# A nanobody against a CobW C-terminal domain-containing protein

The target was a CobW C-terminal domain-containing protein from Klebsiella pneumoniae.

Target sequence: MFNTSGFMLEEKVVSATPRFHFVAEKQNDVSSIVVELDYPVDISEVSRVMENLLLSFAEQLMRYKGMLWIDGEPNRLLFQGVQRLYSADWDRPWGDETPHSTLVFIGIQLPEEEIRAAFAGLRR

Starting nanobody, numbered sequentially along the chain: QVQLQESGGGLVQAGGSLRLSCAASGSISDDPVMGWYRQAPGKQREFVAISFGTLRLAAGSVKGRFTISRDNAKNTVYLQMNSLEPEDTAVYYCNVKQGDDSYWGQGTQVTVSA

Backbone model:
């Protein structure tokens, strides 16, 4: 359980440091980002986005997982990964559920705005 | 800037097998997203299989029958198609995505006779 930091963070972003070393008064903070999409996505486009994120931020991403609404597929696509190792497979059909995508990224000093922007471009 | 050469299509009887190949040449990144799509007459193009990083995933409708594989040294992606059925008849297209670019092959016809 890493996250006790909600009340104690006077965490400063140290932009001059070559690596992302944040000097906190105690332990590093872990955060999570949840991205939700209410439209179907093309599998090759979402795959490209994931590869780009892993190339750029793999050392900050500890864990990620999601459920994707893939265009043309009746089943949910579940994916998950730890650092640079990831897998995906088909889960049960949507059936009567309203399809949607939910992606969760867990890590240290995650670039939230950049992650959200990458997935926002998948519409259509 | 990227050229795709598909091969391996043809006519096969139901229950048979084919192996499609797609060789990419030109300015290929180290780890592009590569995959296969198909389009039957009068239907929309549909996803068949995709490969990126360590992931190899086939569409639900062909899972267990079709397998995607990849030779990174040759920038080539393969689709092994087993237990072919007449409804697999389509033009099969190779697709490569890298950065903001998307490249499509010209397609190879697969025809499965009853």
């Amino acid at each position: 359980m890493f996250n006790t930091s909600g009340f104690m963070l006077e965490e400063k972003v140290v932009s001059a440091t070559p690596r992302f070393h944040f000097v906190a008064e105690k332990q590093n903070d872990v955060s999570s980002i949840v991205v939700e999409l209410d439209y179907p996505v093309d599998i090759s486009e979402v795959s490209r986005v994931m590869e780009n994120l892993l190339l750029s931020f793999a050392e900050q991403l500890m864990r990620y997982k999601g459920m994707l609404w893939i265009d043309g597929e009746p089943n949910r696509l579940l994916f998950q990964g730890v650092q640079r190792l990831y897998s995906a497979d088909w889960d049960r059909p949507w059936g009567d559920e309203t399809p949607h995508s939910t992606l969760v990224f867990i890590g240290i000093q995650l670039p939230e705005e950049e992650i959200r922007a990458a997935f926002a471009g998948l519409r259509r | 800037q990227v050229q795709l050469q598909e091969s391996g299509g043809g006519l096969v009887q139901a229950g048979g097998s084919l192996r499609l190949s797609c060789a990419a040449s030109g300015s290929i990144s180290d780890d592009p997203v590569m995959g296969w799509y198909r389009q039957a007459p009068g239907k929309q193009r549909e996803f068949v299989a995709i490969s990126f990083g360590t992931l190899r995933l086939a569409a639900g409708s062909v899972k267990g029958r079709f397998t995607i594989s990849r030779d990174n040294a040759k920038n080539t992606v393969y689709l092994q198609m087993n237990s072919l059925e007449p409804e697999d008849t389509a033009v099969y297209y190779c697709n490569v995505k890298q950065g903001d670019d998307s490249y499509w092959g010209q397609g190879t016809q697969v025809t499965v006779s009853a």

All structures and binding effects described here were predictions from computer-built interfaces, and none was measured.

## The CDR2 contact with the target's strand

The first trial combined Leu55 to Tyr with Gly99 to Asp, and was expected to lower affinity sharply. In the parent, the best design so far, Leu55 of CDR2 lay against the target's strand residues Tyr86, Ser87 and Ala88, while Gly99 of CDR3 made a backbone hydrogen bond to the target's Arg48. The variant could not be placed reliably. Either a bulky ring or the loss of glycine's flexibility might have been responsible.

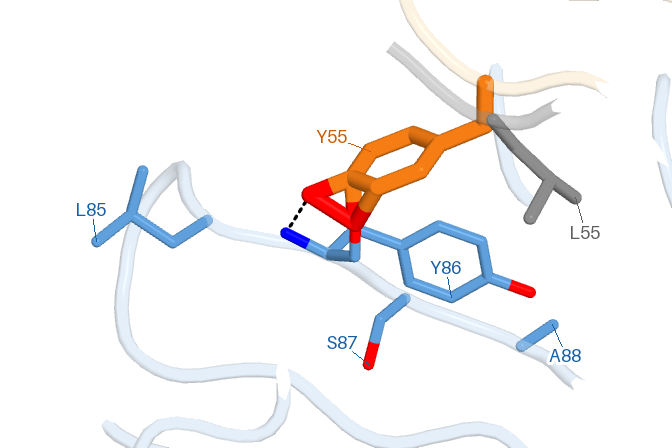
Leu55 to Tyr beside target residues Leu85 to Ala88, with the old side chain gray, the new one orange and the target blue. Throughout, dashed lines are the polar contacts of just the one model drawn; the description keeps to bonds found in a majority of the models.

Next came Leu55 to Arg alone: predicted binding was down against the parent. The arginine formed a salt bridge with the target's Glu51 and hydrogen bonds to the backbone of its Arg84 and Tyr86. It still touched Tyr86 but left Ser87 and Ala88. Polar groups must shed water to pair up, so the new bonds probably did not repay the lost nonpolar packing.

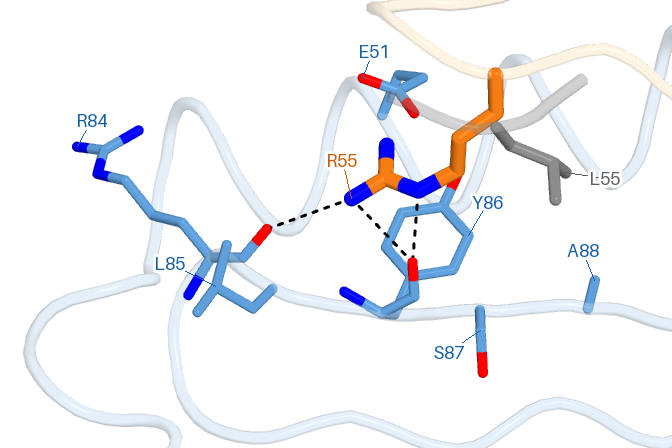
Leu55 to Arg, with target Glu51 and Arg84 to Ala88.

## CDR1 and CDR2 around the helix and Trp90

Asp31 to Glu was examined in CDR1, and modelled binding was essentially unaffected. The binder's Asp31 sat near another negative charge, Glu51 on the target's helix. The longer glutamate only grazed that residue, but it kept the charge, which may be why nothing was gained.

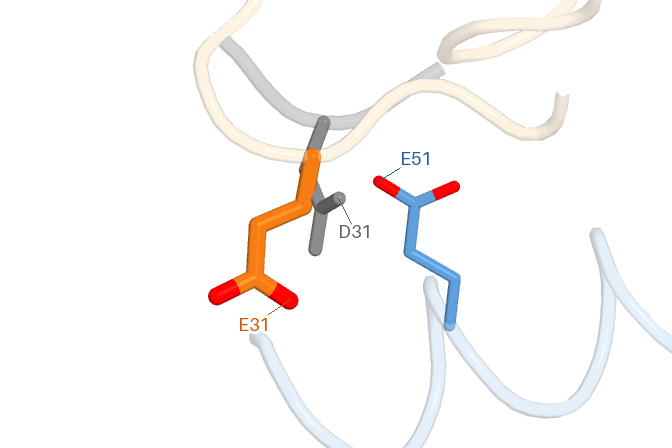
Asp31 to Glu, with target Glu51.

Val33 to Glu together with Ile50 to Glu was predicted to make the binder stick much less tightly. Both original side chains rested on the target's helix, Val33 on Ser44, Ser47 and Arg48, and Ile50 on Ile43 and Ser44. No dependable binding arrangement emerged. Burying negative charges on this patch was a likely cost, though the trial could not separate the two mutations.

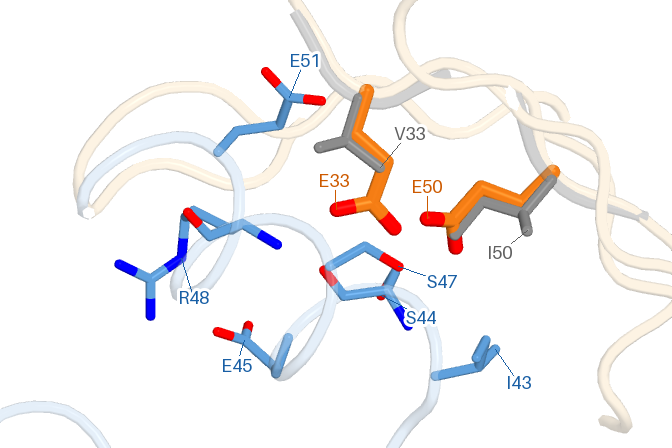
Val33 to Glu and Ile50 to Glu laid onto the parent's pose, with target Ile43, Ser44, Ser47 and Arg48.

According to the structural model, Ala59 to Ile in CDR2 greatly decreased binding. The alanine had only brushed the target's Glu73 and Trp90, and with isoleucine the model found no convincing complex. A branched side chain may have crowded this edge or disturbed the binder's own shape. A residue with little contact was evidently not free to change.

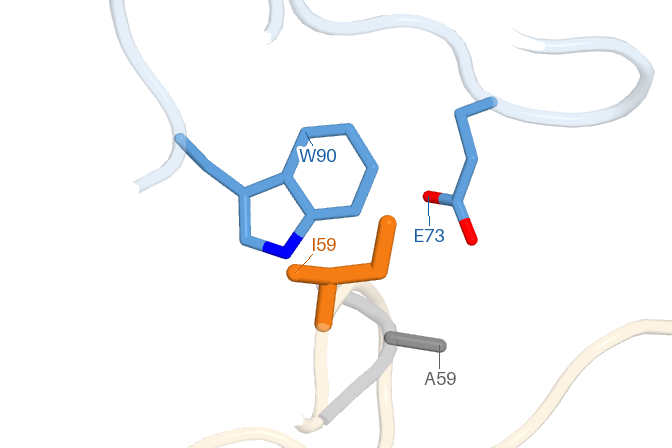
Ala59 to Ile laid onto the parent's pose, with target Glu73 and Trp90.

For the variant carrying Ile50 to Trp and Gly53 to Tyr, the interface was predicted to bind far worse. Ile50 had fitted against the target's Ile43 and Ser44, and Gly53 had made a backbone hydrogen bond to its Tyr86. The variant's placement was uncertain. The large rings may have overfilled the space, but neither was tested alone.

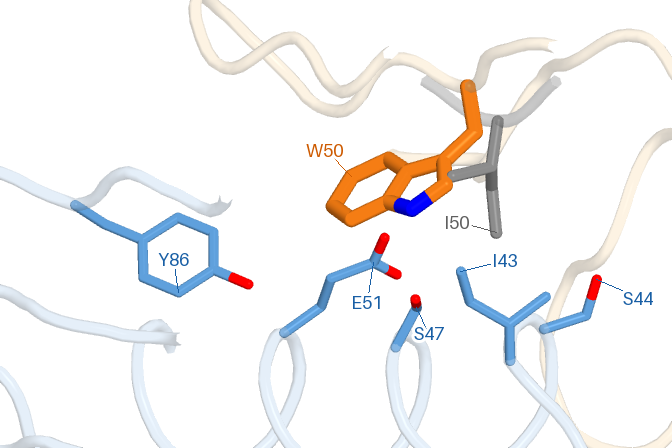
Ile50 to Trp, with target Ile43, Ser44, Ser47, Glu51 and Tyr86.

Val33 to Gly was expected to leave affinity about intact. Glycine gave up valine's contacts with the target's Ser44, Ser47 and Arg48, and the binder's Phe52 moved off Tyr86. In exchange, Phe52 reached the target's Arg48, Leu57 reached its Ile43, and Lys97 formed a salt bridge with its Glu45. These adjustments may have offset the loss. The parent kept valine.

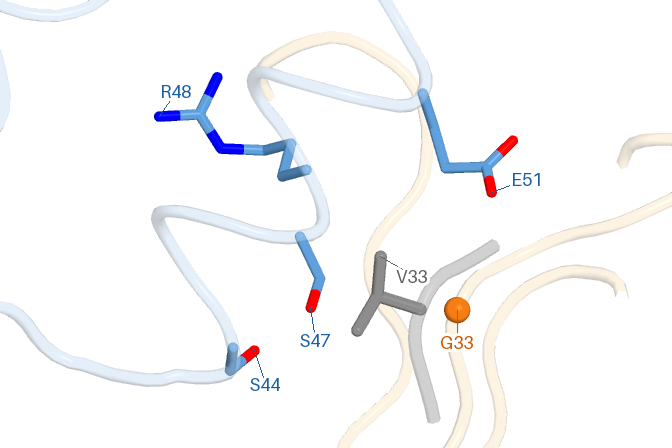
Val33 to Gly, with target Ser44, Ser47, Arg48 and Glu51.

## CDR2 from Tyr86 to Trp90

The next trial made Leu55 to Ile: predicted binding was up, and this variant became the parent. Isoleucine covered the same target residues as leucine, Tyr86, Ser87 and Ala88. The differences lay nearby, where the binder's framework Phe47 gained contact with the target's Glu73 and Trp90, and its Leu57 shifted from Trp90 to Ala88. Isoleucine branches closer to the backbone and favors extended conformations, so it may have seated CDR2 better along the strand.

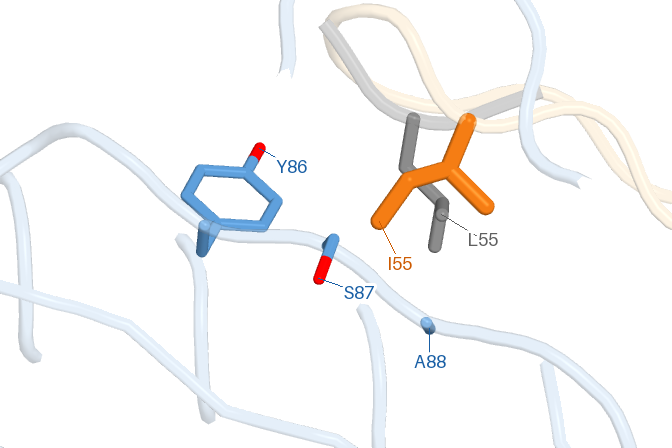
Leu55 to Ile, with target Tyr86, Ser87 and Ala88.

Thr54 to Asn was examined together with Ile55 to Leu, and modelled binding was greatly diminished. Asn54 hydrogen-bonded to the backbone of the target's Tyr86, which threonine had hardly touched. However, Leu55 missed the target's Ser87, the binder's Phe47 lost Glu73 and Trp90, and its Leu57 returned from Ala88 to Trp90. Undoing the previous gain probably explained part of the drop, and the asparagine may have added to it.

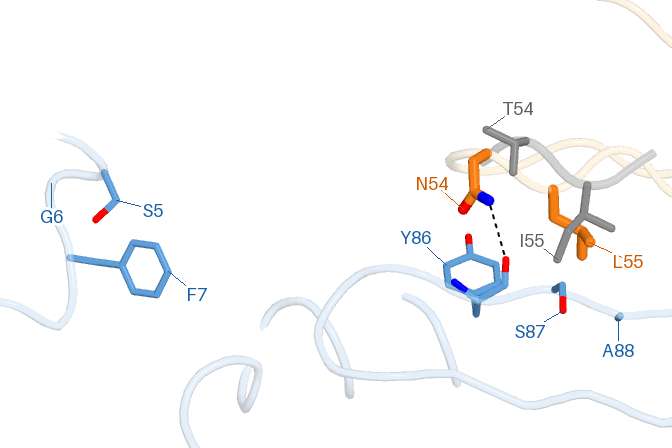
Thr54 to Asn and Ile55 to Leu, with target Ser5 to Phe7 and Tyr86 to Ala88.

Thr54 to Tyr was predicted to leave the binder sticking much as before. The new ring lay against the target's Tyr86, turning a glancing contact into a fuller one. Position 54 thus had room for an aromatic group, but the extra contact brought no clear benefit, and threonine stayed.

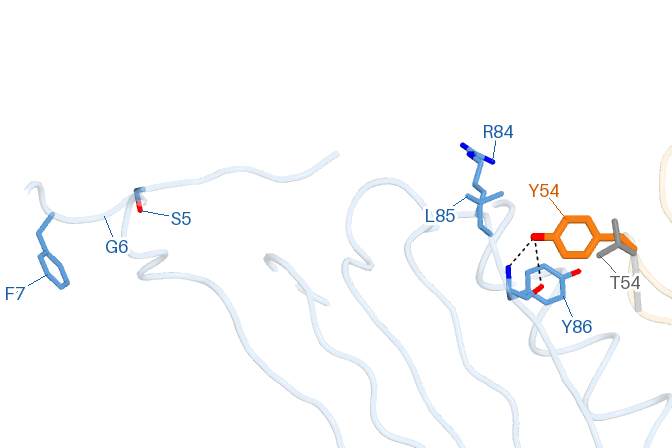
Thr54 to Tyr, with target Ser5 to Phe7 and Arg84 to Tyr86.

According to the model, Leu57 to Pro severely decreased binding. Leucine had nestled against the target's Leu77, Ala88 and Asp89, and the proline variant had no trustworthy pose. Proline restricts the backbone and lacks an amide hydrogen. Besides removing leucine's packing, it may have distorted the segment where the binder's Ala58 made a backbone hydrogen bond to the target's Trp90.

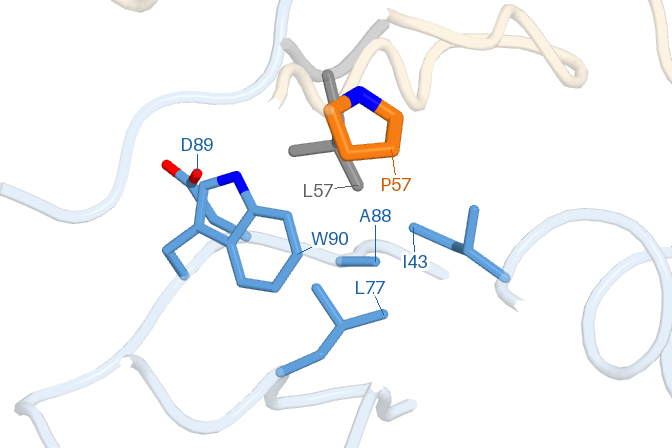
Leu57 to Pro laid onto the parent's pose, with target Ile43, Leu77 and Ala88 to Trp90.

For the Ala59 to Pro variant, the interface was predicted to bind much worse. Proline skimmed the target's Glu73, as alanine had, and also Trp90, while the binder's Val33 lost contact with the target's Ser44. These small changes did not explain so large a drop. Together with the isoleucine trial, the result suggested that position 59 needed a small residue with an ordinary backbone.

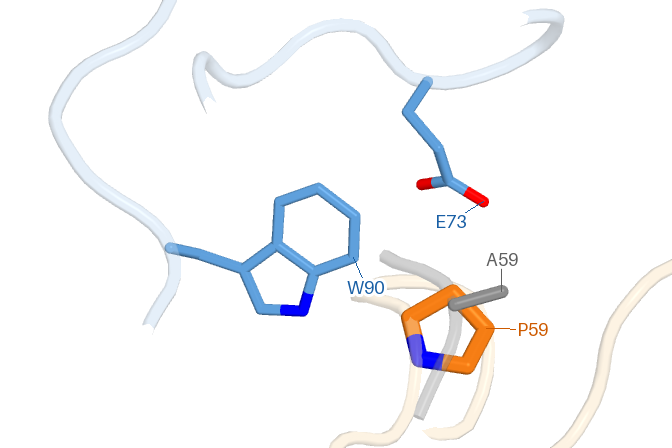
Ala59 to Pro, with target Glu73 and Trp90.

## CDR3, CDR2 and CDR1 at the helix

Asp101 to Met in CDR3 was expected to leave affinity largely intact and was not kept. Aspartate had been at the fringe of the target's Arg48, and methionine made no lasting contact. This charge apparently contributed little.

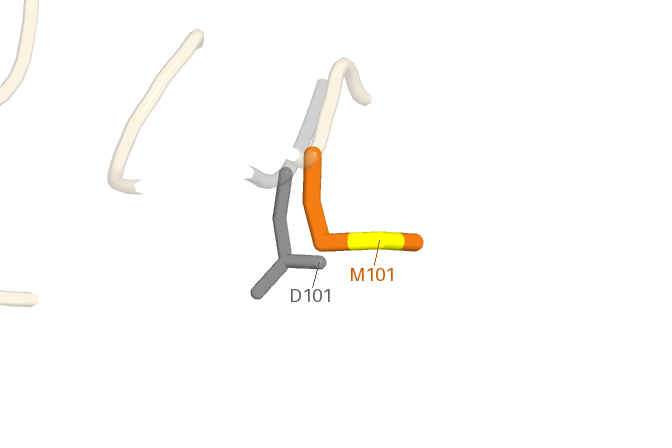
Asp101 to Met, with no target residue close enough to be drawn.

Then came Asn95 to Tyr: predicted binding was far below the parent's. Tyrosine packed against and hydrogen-bonded to the target's Ser44, which asparagine had scarcely reached. But the binder's Val33 lost Ser44, and its Phe47 lost the target's Glu73 and Trp90. The binder's Lys97 gained a salt bridge to the target's Glu45 while approaching the like charge of Arg48. The ring probably made its own contact by pushing other parts of the interface apart.

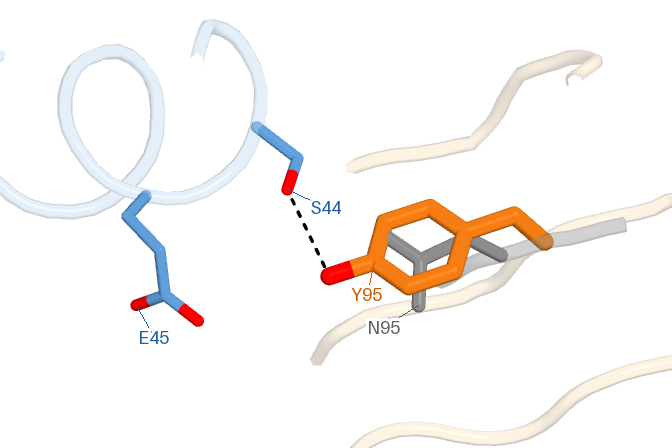
Asn95 to Tyr, with target Ser44 and Glu45.

Phe52 to Trp was examined together with Lys97 to Gly, and computed binding was strongly diminished. Phe52 had lain among the target's Ser47, Glu51, Phe79 and Tyr86. Lys97 had hydrogen-bonded to its Ser44 and stretched across Ser44, Glu45 and Arg48. In the variant the binder shifted, leaving Trp52 against the target's Gln80, Gly97 faintly touching its Arg63, and Val33 off its Ser44. Either mutation, or both, could have caused the move.

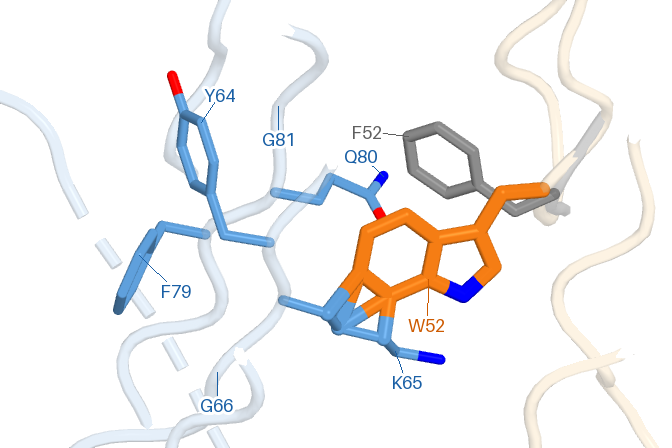
Phe52 to Trp with the parent laid onto the new pose, showing target Tyr64 to Gly66 and Phe79 to Gly81.

Asp31 to Thr was predicted to make the binder stick more tightly, and it was carried into the parent alongside Ile55. Threonine only just touched the target's Glu51, and the binder's Leu57 lost contact with the target's Leu77 and Ala88, so added packing was not the explanation. Removing a negative charge beside Glu51 was the likelier cause, consistent with the lack of gain from glutamate earlier.

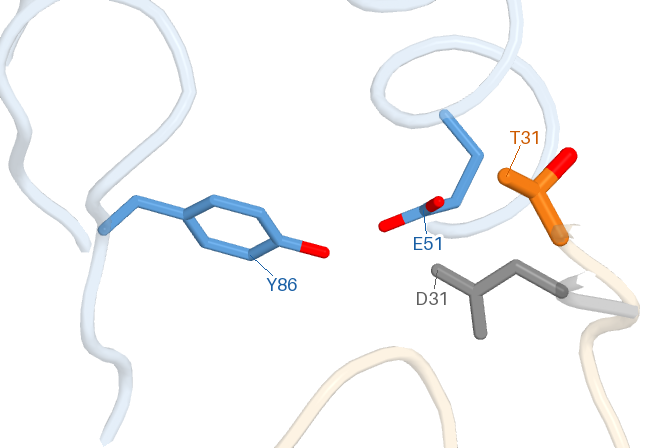
Asp31 to Thr, with target Glu51 and Tyr86.

According to the model, Phe52 to Trp combined with Lys97 to Ala increased binding, and both mutations were kept. Like phenylalanine, Trp52 lay against the target's Ser47 and Tyr86, but it also reached Met50 and Phe79 and hydrogen-bonded to Glu51 and Tyr86. Its larger ring, with a hydrogen-bond donor, seemed to suit this partly polar site between helix and strand. The binder's Thr31 now packed against and hydrogen-bonded to Glu51 too.

Ala97 retained only lysine's contact with the target's Arg48, which lost its packing with the binder's Val33 and its salt bridge with Asp100. Neither mutation could be credited alone. The earlier Trp52 variant had both Gly97 and Asp31, so either difference might explain the contrast.

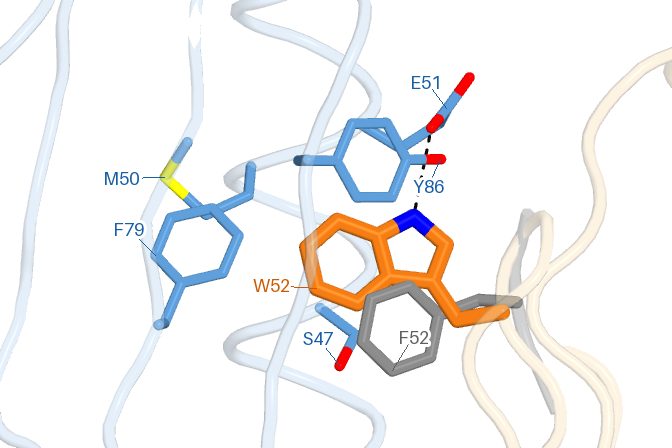
Phe52 to Trp, with target Ser47, Met50, Glu51, Phe79 and Tyr86.

## The whole interface

The best design carried Asp31 to Thr, Phe52 to Trp, Leu55 to Ile and Lys97 to Ala. It was predicted to bind far better than the starting nanobody, with a confidently modelled interface.

Final sequence: QVQLQESGGGLVQAGGSLRLSCAASGSISDTPVMGWYRQAPGKQREFVAISWGTIRLAAGSVKGRFTISRDNAKNTVYLQMNSLEPEDTAVYYCNVAQGDDSYWGQGTQVTVSA

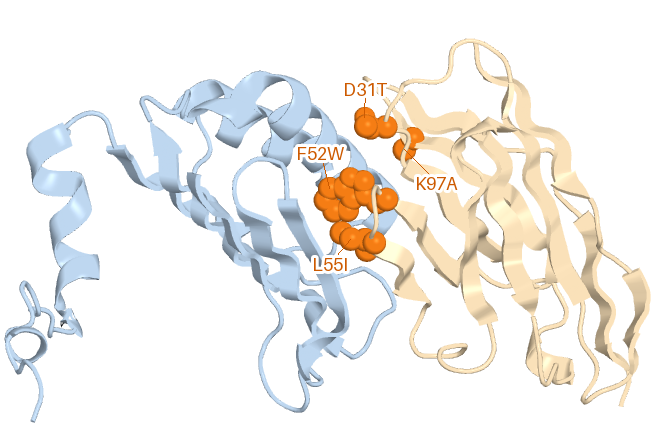
The final complex, with the target pale blue, the binder pale orange and the side chains that differ from the start as orange spheres.

The predictions favored a binder that spanned the target's helix and neighboring strand. On the helix, that meant nonpolar Ile50 against Ile43 and Ser44, neutral Thr31 beside Glu51, and aromatic Trp52 reaching across to Phe79 and Tyr86, the last in company with small Ala97. The binder's Tyr37 and Asn95 supplied hydrogen bonds around the target's Asp42 and Ser44, and its Gly99 backbone bonded to Arg48 and Asn52. Along the strand, the predictions favored branched, nonpolar Ile55 over the target's Tyr86 to Ala88, with the binder's Leu57, Ala58 backbone and Phe47 continuing the contact to Trp90.

They disfavored a negative charge at binder position 31, arginine at 55, proline at 57, isoleucine or proline at 59, and tyrosine at 95. Paired acids at 33 and 50, or paired large rings at 50 and 53, were also disfavored. Positions 54 and 101 each tolerated a substitution without benefit. Throughout, the overall fit appeared to matter more than any added hydrogen bond or salt bridge.